The target is a DUF2188 domain-containing protein, or possibly one domain of it. Its site combines a β-strand edge, a neighbouring helix and nearby loops. The binder is an antibody Fv. All structures and effects below come from a prediction model, not measurement, and may not reflect real binding.

Target: MKKKLDDVWTVVYKDHDEEPMAFSYYSKTDAEIAKQTIEKSNGTQLVNEKEEVVGHIHLDWVYLIQGRLIKTD

Starting Fv: VH: QVQLQQSGAELVKPGASVKLSCKASGYTFTSYFINWVRQRPEQGLEWIGWIYPKFGVVQYNEKFKGKATLTTDTSSSTAYMQLSRLTSEDSAVYFCARSEFFSYPEYWGQGTLVTVSA VL: DIVMTQSPATLSVTPGDRVSLSCRASQSVSNYLHWYQQKSHESPRLLIKYASTLASGIPSRFSGSGSGSDFTLSINSVEPEDVGVYYCQNDQTIHYTFGAGTKLELK

Computed backbone of the complex, before any changes:
Amino acid sequence: MKKKLDDVWTVVYKDHDEEPMAFSYYSKTDAEIAKQTIEKSNGTQLVNEKEEVVGHIHLDWVYLIQGRLIKTD
Amino acid sequence: QVQLQQSGAELVKPGASVKLSCKASGYTFTSYFINWVRQRPEQGLEWIGWIYPKFGVVQYNEKFKGKATLTTDTSSSTAYMQLSRLTSEDSAVYFCARSEFFSYPEYWGQGTLVTVSA
Amino acid sequence: DIVMTQSPATLSVTPGDRVSLSCRASQSVSNYLHWYQQKSHESPRLLIKYASTLASGIPSRFSGSGSGSDFTLSINSVEPEDVGVYYCQNDQTIHYTFGAGTKLELK
């Protein structure tokens, strides 16, 4: 059974130490804000549950693309 | 053990703003979404939005854009929701809830009662 | 948005009864349907995820079934502590929605 497609604006990014990830929005403006928010986070320290520094955000790239959202079985 | 501890009840006047807090413990705060959910008296649950603390990115229910603002302080593992331009229709219990990526809320805070009264 | 319709609004039962609570979606949500229990003065508790999978720590008297647009939460033998409101929730789309709830009360 085919799922209905939602037209979305997707911010795709690559943190240096992680697999690429994405956030999707129905609004282009919301996606642009999300892209800027992610970009501004570059270099921010990360802490674990004990509030110990375990690294920092190191972004390789961030892109905004137009796409479609599909959730499947 | 995962815990979400919410701030205490608020009594505010119409037109004011309030900032609610949700302190997380027992897991890595930056790795999970924090959702916010409203429950008005004698009514069901309404999803307000989520924030992903790693970046501070947010997703809002359109109904709450301009009403709610979601932020975090990762150094204190705390999520915040500011509610602005309050009216009596904003009187409710507000929950925070942790979820995995694009997933259902699983662990819930105890809720914060907000009462808007002249 | 997908509208989640729950029925009945209130269900009065006797301990030991088998009960079924209905949740119907305005369009298909596949199996992206979850059930919560909320007891008086408490926060919601996840019962069932993905239509039929019991959440951790939930008694086996609870079960879920259905897919697409029609879903059922069943309680095999109701116990007094099961009193509360039961909500279904979908995350098929970006905008999550909850049903209005079914109140389970004792006769």

Numbering is sequential along each chain. Each trial modifies the baseline, the best design up to that point.

## Trial 1: position 55

Heavy-chain F55Y adds a hydroxyl to a CDR-H2 ring that packs against target Y13, F23, I38, I57 and L59. The mutation weakens predicted affinity and is dropped. No reliable pose emerges, but the hydroxyl may be hard to accommodate among these largely nonpolar residues in this design.

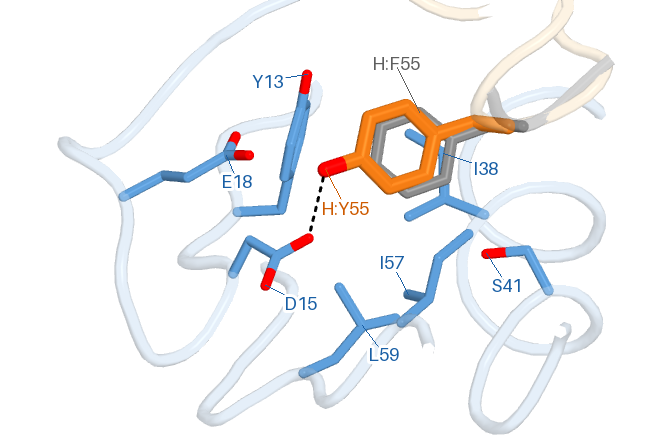
Heavy-chain F55Y near target Y13, D15, I38 and I57, with the old side chain gray, the new one orange and target residues blue. Dashes in these pictures mark polar contacts in a single prediction; the discussion ignores those that don't recur across predictions.

## Trial 2: position 55 again

Heavy-chain F55L replaces the same ring with a branched aliphatic group. It is expected to lower affinity sharply, and the starting design stays. The placement is again uncertain. Leucine may be too small to cover the patch as a ring does.

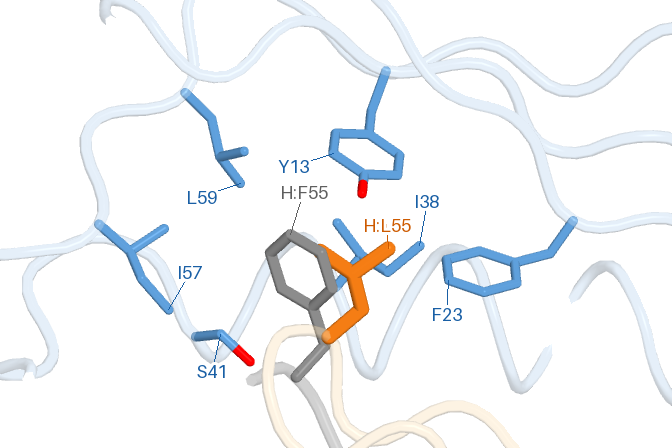
Heavy-chain F55L laid onto the earlier pose, near target Y13, F23, I38 and I57.

## Trial 3: both CDR3 loops

Heavy-chain F102R + light-chain I94P replaces a ring lying on target A22 and F23 and an isoleucine lying on target S24, Y25 and Y26. The variant is predicted to bind more tightly and becomes the baseline. Heavy-chain R102 has no steady contact, light-chain P94 keeps target S24 and Y26, and heavy-chain F101 gains target A22. Proline may stiffen CDR-L3, although neither mutation can be credited alone.

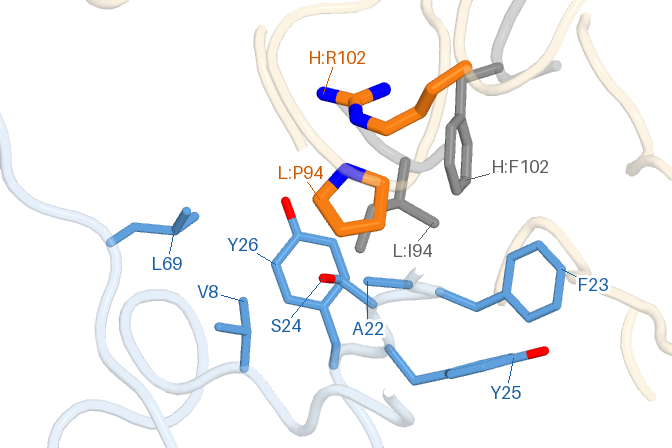
Light-chain I94P and heavy-chain F102R beside target A22, F23, S24, Y25 and Y26.

## Trial 4: position 94

Light-chain P94S puts a small polar residue where proline rests on target S24 and Y26. Predicted affinity falls steeply, so proline stays. The model cannot place the variant reliably; loss of nonpolar packing is a plausible cause.

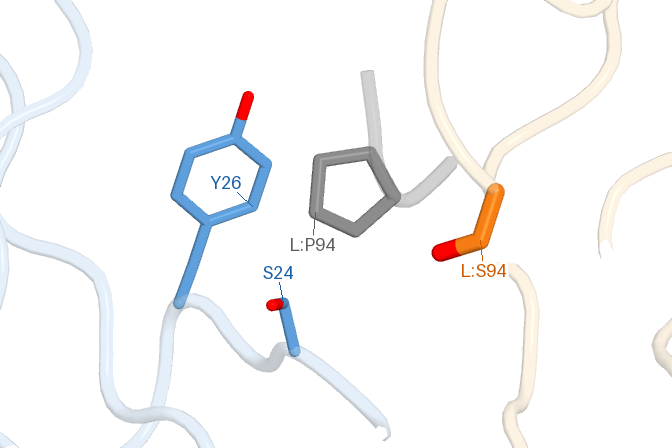
Light-chain P94S beside target S24 and Y26.

## Trial 5: positions 55, 101 and 28

Heavy-chain F55L + heavy-chain F101I + light-chain S28I alters residues that touch, respectively, target Y13, I38, S41 and I57; target M21, A22 and F23; and target D73. The set is expected to lower affinity greatly and is discarded. No dependable pose results. Given trial 2, heavy-chain F55L could suffice to explain the loss.

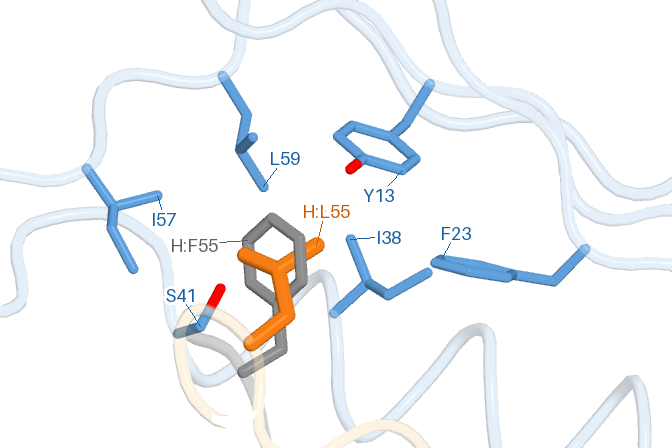
Heavy-chain F55L near target Y13, F23, I38 and I57.

## Trial 6: position 101

Heavy-chain F101R exchanges the ring on target M21, A22 and F23 for a flexible, charged side chain. Modelled binding tightens, and the mutation is carried forward. The arginine only grazes target P20 and M21. However, heavy-chain F33 and Y52 now pack on target M21, and light-chain T93 hydrogen-bonds to target Y26. Removing the ring may let neighbouring loops settle closer.

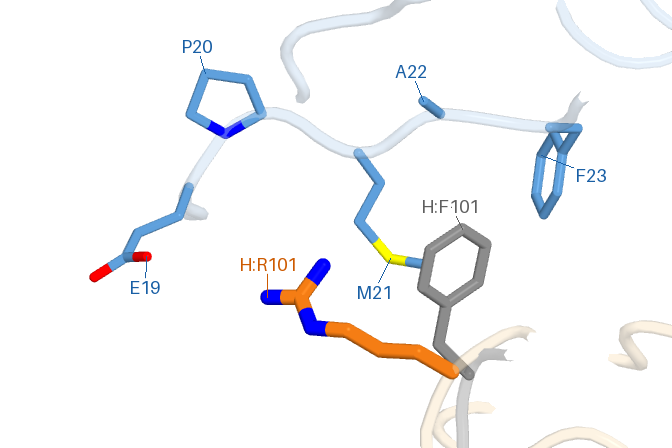
Heavy-chain F101R near target P20, M21, A22 and F23.

## Trial 7: positions 55 and 94

Heavy-chain F55L + light-chain P94S changes the ring on target Y13, F23, I38, S41 and I57 and the proline on target S24 through Y26. The pair weakens predicted affinity and is not kept. Leucine loses target F23 and S41, while serine trades packing for a hydrogen bond to the target S24 backbone. Light-chain T93 also loses target Y26 and L69. The new bond apparently cannot repay the lost contacts.

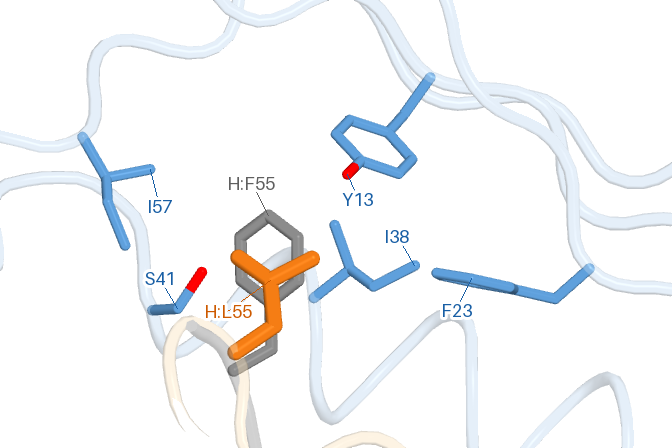
Heavy-chain F55L near target Y13, F23, I38, S41 and I57.

## Trial 8: positions 55, 56 and 93

Heavy-chain F55Y + heavy-chain G56A + light-chain T93D alters that same ring, a glycine skimming target T37, and a threonine that bonds to target Y26 and touches L69. Affinity is expected to drop markedly, and the baseline stands. Without a trustworthy pose, the cause is unresolved. Alanine could strain the CDR-H2 turn, or aspartate could be poorly compensated at the interface.

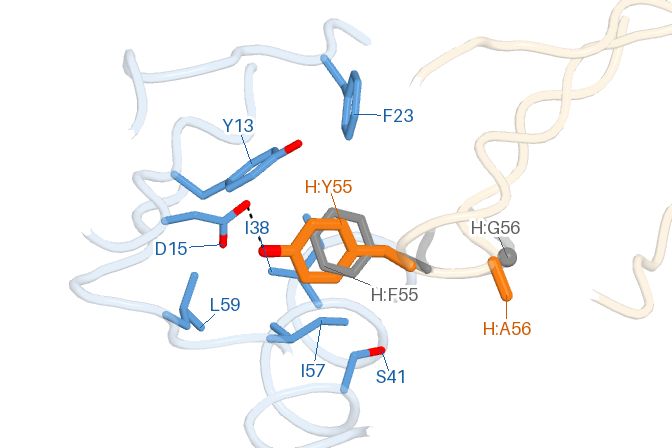
Heavy-chain F55Y + G56A near target Y13, D15, F23 and I38.

## Trial 9: positions 55, 57 and 102

Heavy-chain F55E + V57F + R102L changes the ring on the nonpolar patch, a valine against target F23, A34, T37 and I38, and an arginine brushing target S24. The variant is predicted to bind far more loosely and is dropped. Its pose is undetermined. Burying glutamate and crowding the helix with phenylalanine are both possible penalties.

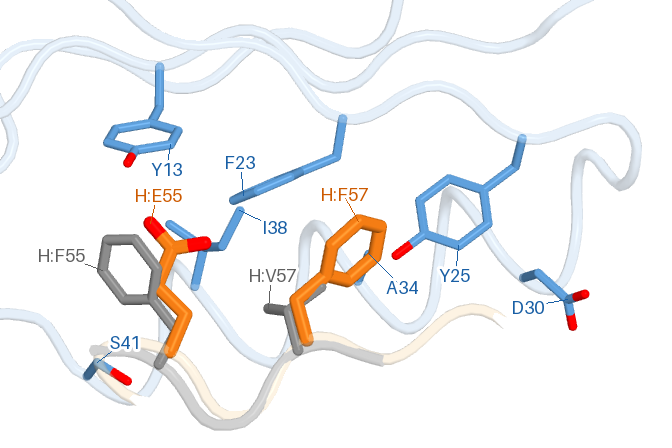
Heavy-chain F55E + V57F laid onto the earlier pose, near target Y13, F23, A34 and I38.

## Trial 10: positions 55, 103 and 93

Heavy-chain F55Y + heavy-chain S103N + light-chain T93Q alters the same ring, a serine without steady contacts, and the threonine at target Y26 and L69. The combination improves predicted affinity and becomes the baseline.

Heavy-chain Y55 keeps target Y13, I38 and I57 and hydrogen-bonds to target D15, while heavy-chain N103 has no stable contact. Light-chain Q93 packs on target F23 and S24 and bonds to the backbone of target A22 and S24. Light-chain D1 gains a bond to target Y26. Glutamine's reach plausibly suits the exposed strand edge, but no mutation is isolated, and trials 1 and 8 suggest that tyrosine's value depends on context.

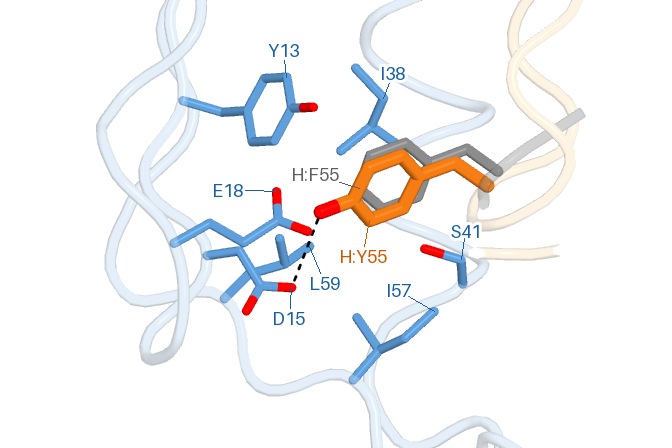
Heavy-chain F55Y near target Y13, D15, I38 and I57.

## Trial 11: position 57

Heavy-chain V57K replaces the valine against target A34 and I38. It is expected to lower affinity severely, so valine stays. The model finds no convincing pose. Together with trial 9, this suggests that the helix face has little room for a larger side chain.

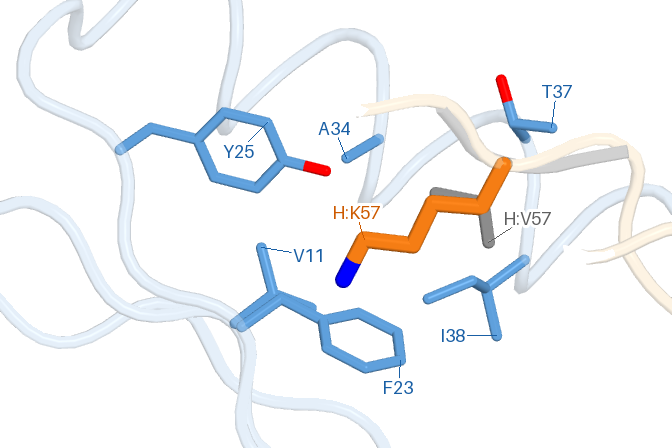
Heavy-chain V57K laid onto the earlier pose, near target A34, T37 and I38.

## Trial 12: positions 33 and 52

Heavy-chain F33Y + Y52F adds a hydroxyl to the ring on target M21 and F23 and removes one from the tyrosine that bonds to target E18 and touches M21. Modelled binding loosens, and the pair is discarded. Heavy-chain Y33 keeps only target F23, while heavy-chain F52 packs on target M21 and F23. Hydrogen bonds to target E18, D15 and Y26 disappear, which may explain the decline.

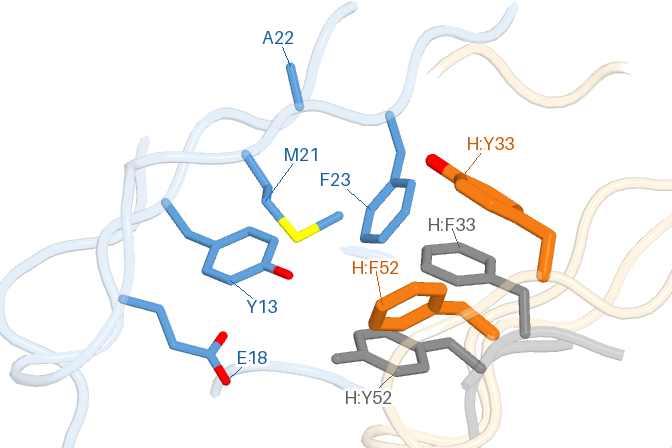
Heavy-chain F33Y + Y52F near target E18, M21 and F23.

## Trial 13: positions 52, 28 and 94

Heavy-chain Y52H + light-chain S28A + light-chain P94I changes the tyrosine at target E18 and M21, a serine grazing target T72, and the proline on target S24 through Y26. Predicted affinity stays about the same, and the baseline is retained. Histidine loses the E18 bond and hardly reaches M21, and alanine still grazes T72. Isoleucine keeps proline's contacts and adds target V8. Gains and losses may cancel.

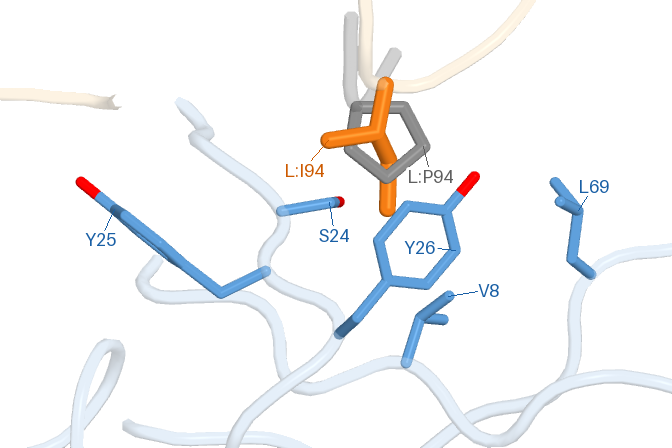
Light-chain P94I near target V8, S24, Y25 and Y26.

## Trial 14: position 94 again

Light-chain P94R introduces a charge where proline packs on target S24, Y25 and Y26. It is expected to lower affinity and is not adopted. Arginine retains only target S24, and light-chain D1 loses its bond to target Y26, although heavy-chain R102 gains target F23. As with serine, a polar side chain seems a poor partner for the two tyrosines.

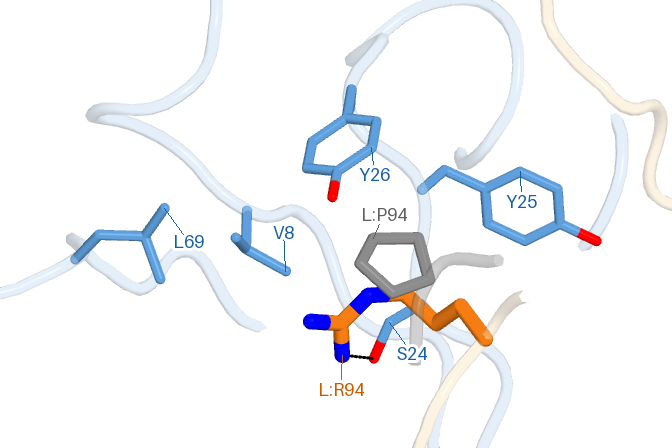
Light-chain P94R near target S24, Y25 and Y26.

## Trial 15: position 58

Heavy-chain V58F enlarges a residue whose backbone hydrogen-bonds to target Y25. The variant is predicted to bind much like the baseline, which stays. The bond persists, probably because it does not depend on the side chain.

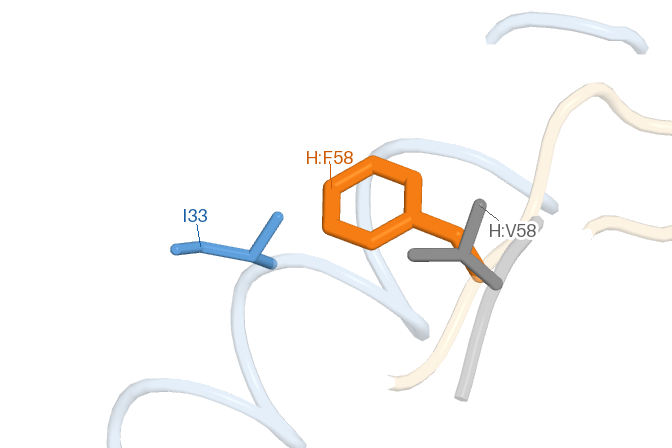
Heavy-chain V58F with target I33.

## Final design and target preferences

The best design comes from trial 10 and is predicted to bind far better than the start, with a confidently modelled interface. It carries heavy-chain F55Y + F101R + F102R + S103N and light-chain T93Q + I94P.

Final Fv: VH: QVQLQQSGAELVKPGASVKLSCKASGYTFTSYFINWVRQRPEQGLEWIGWIYPKYGVVQYNEKFKGKATLTTDTSSSTAYMQLSRLTSEDSAVYFCARSERRNYPEYWGQGTLVTVSA VL: DIVMTQSPATLSVTPGDRVSLSCRASQSVSNYLHWYQQKSHESPRLLIKYASTLASGIPSRFSGSGSGSDFTLSINSVEPEDVGVYYCQNDQQPHYTFGAGTKLELK

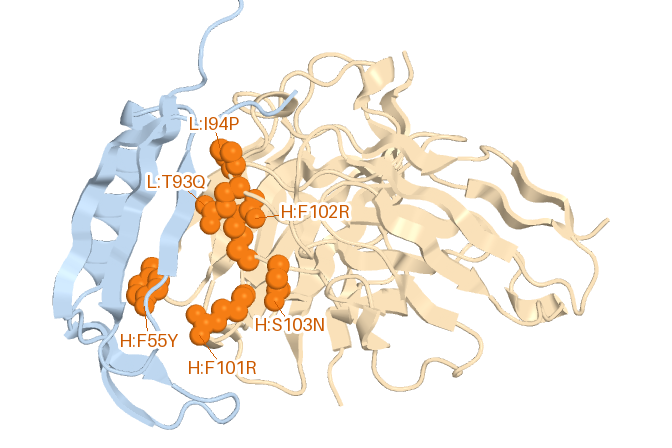
The final complex, with the target pale blue, the binder pale orange and side chains that differ from the start as orange spheres.

The predictions favor an aromatic ring at heavy-chain 55 against target Y13, I38 and I57, with tyrosine succeeding only alongside other changes. They favor compact valine at heavy-chain 57 against the helix, and nonpolar proline or isoleucine at light-chain 94 against target S24 through Y26. Heavy-chain F33, W50 and Y52 cover target M21 and F23, while heavy-chain 101 does better as arginine than as phenylalanine.

Polar contacts complete the modelled interface. Light-chain Q93 and heavy-chain Q59 bond to the strand backbone, heavy-chain K54 pairs with target D15 and E18, and heavy-chain K65 pairs with target D30. The predictions argue against leucine or charge at heavy-chain 55, long or bulky residues at heavy-chain 57, and serine or arginine at light-chain 94.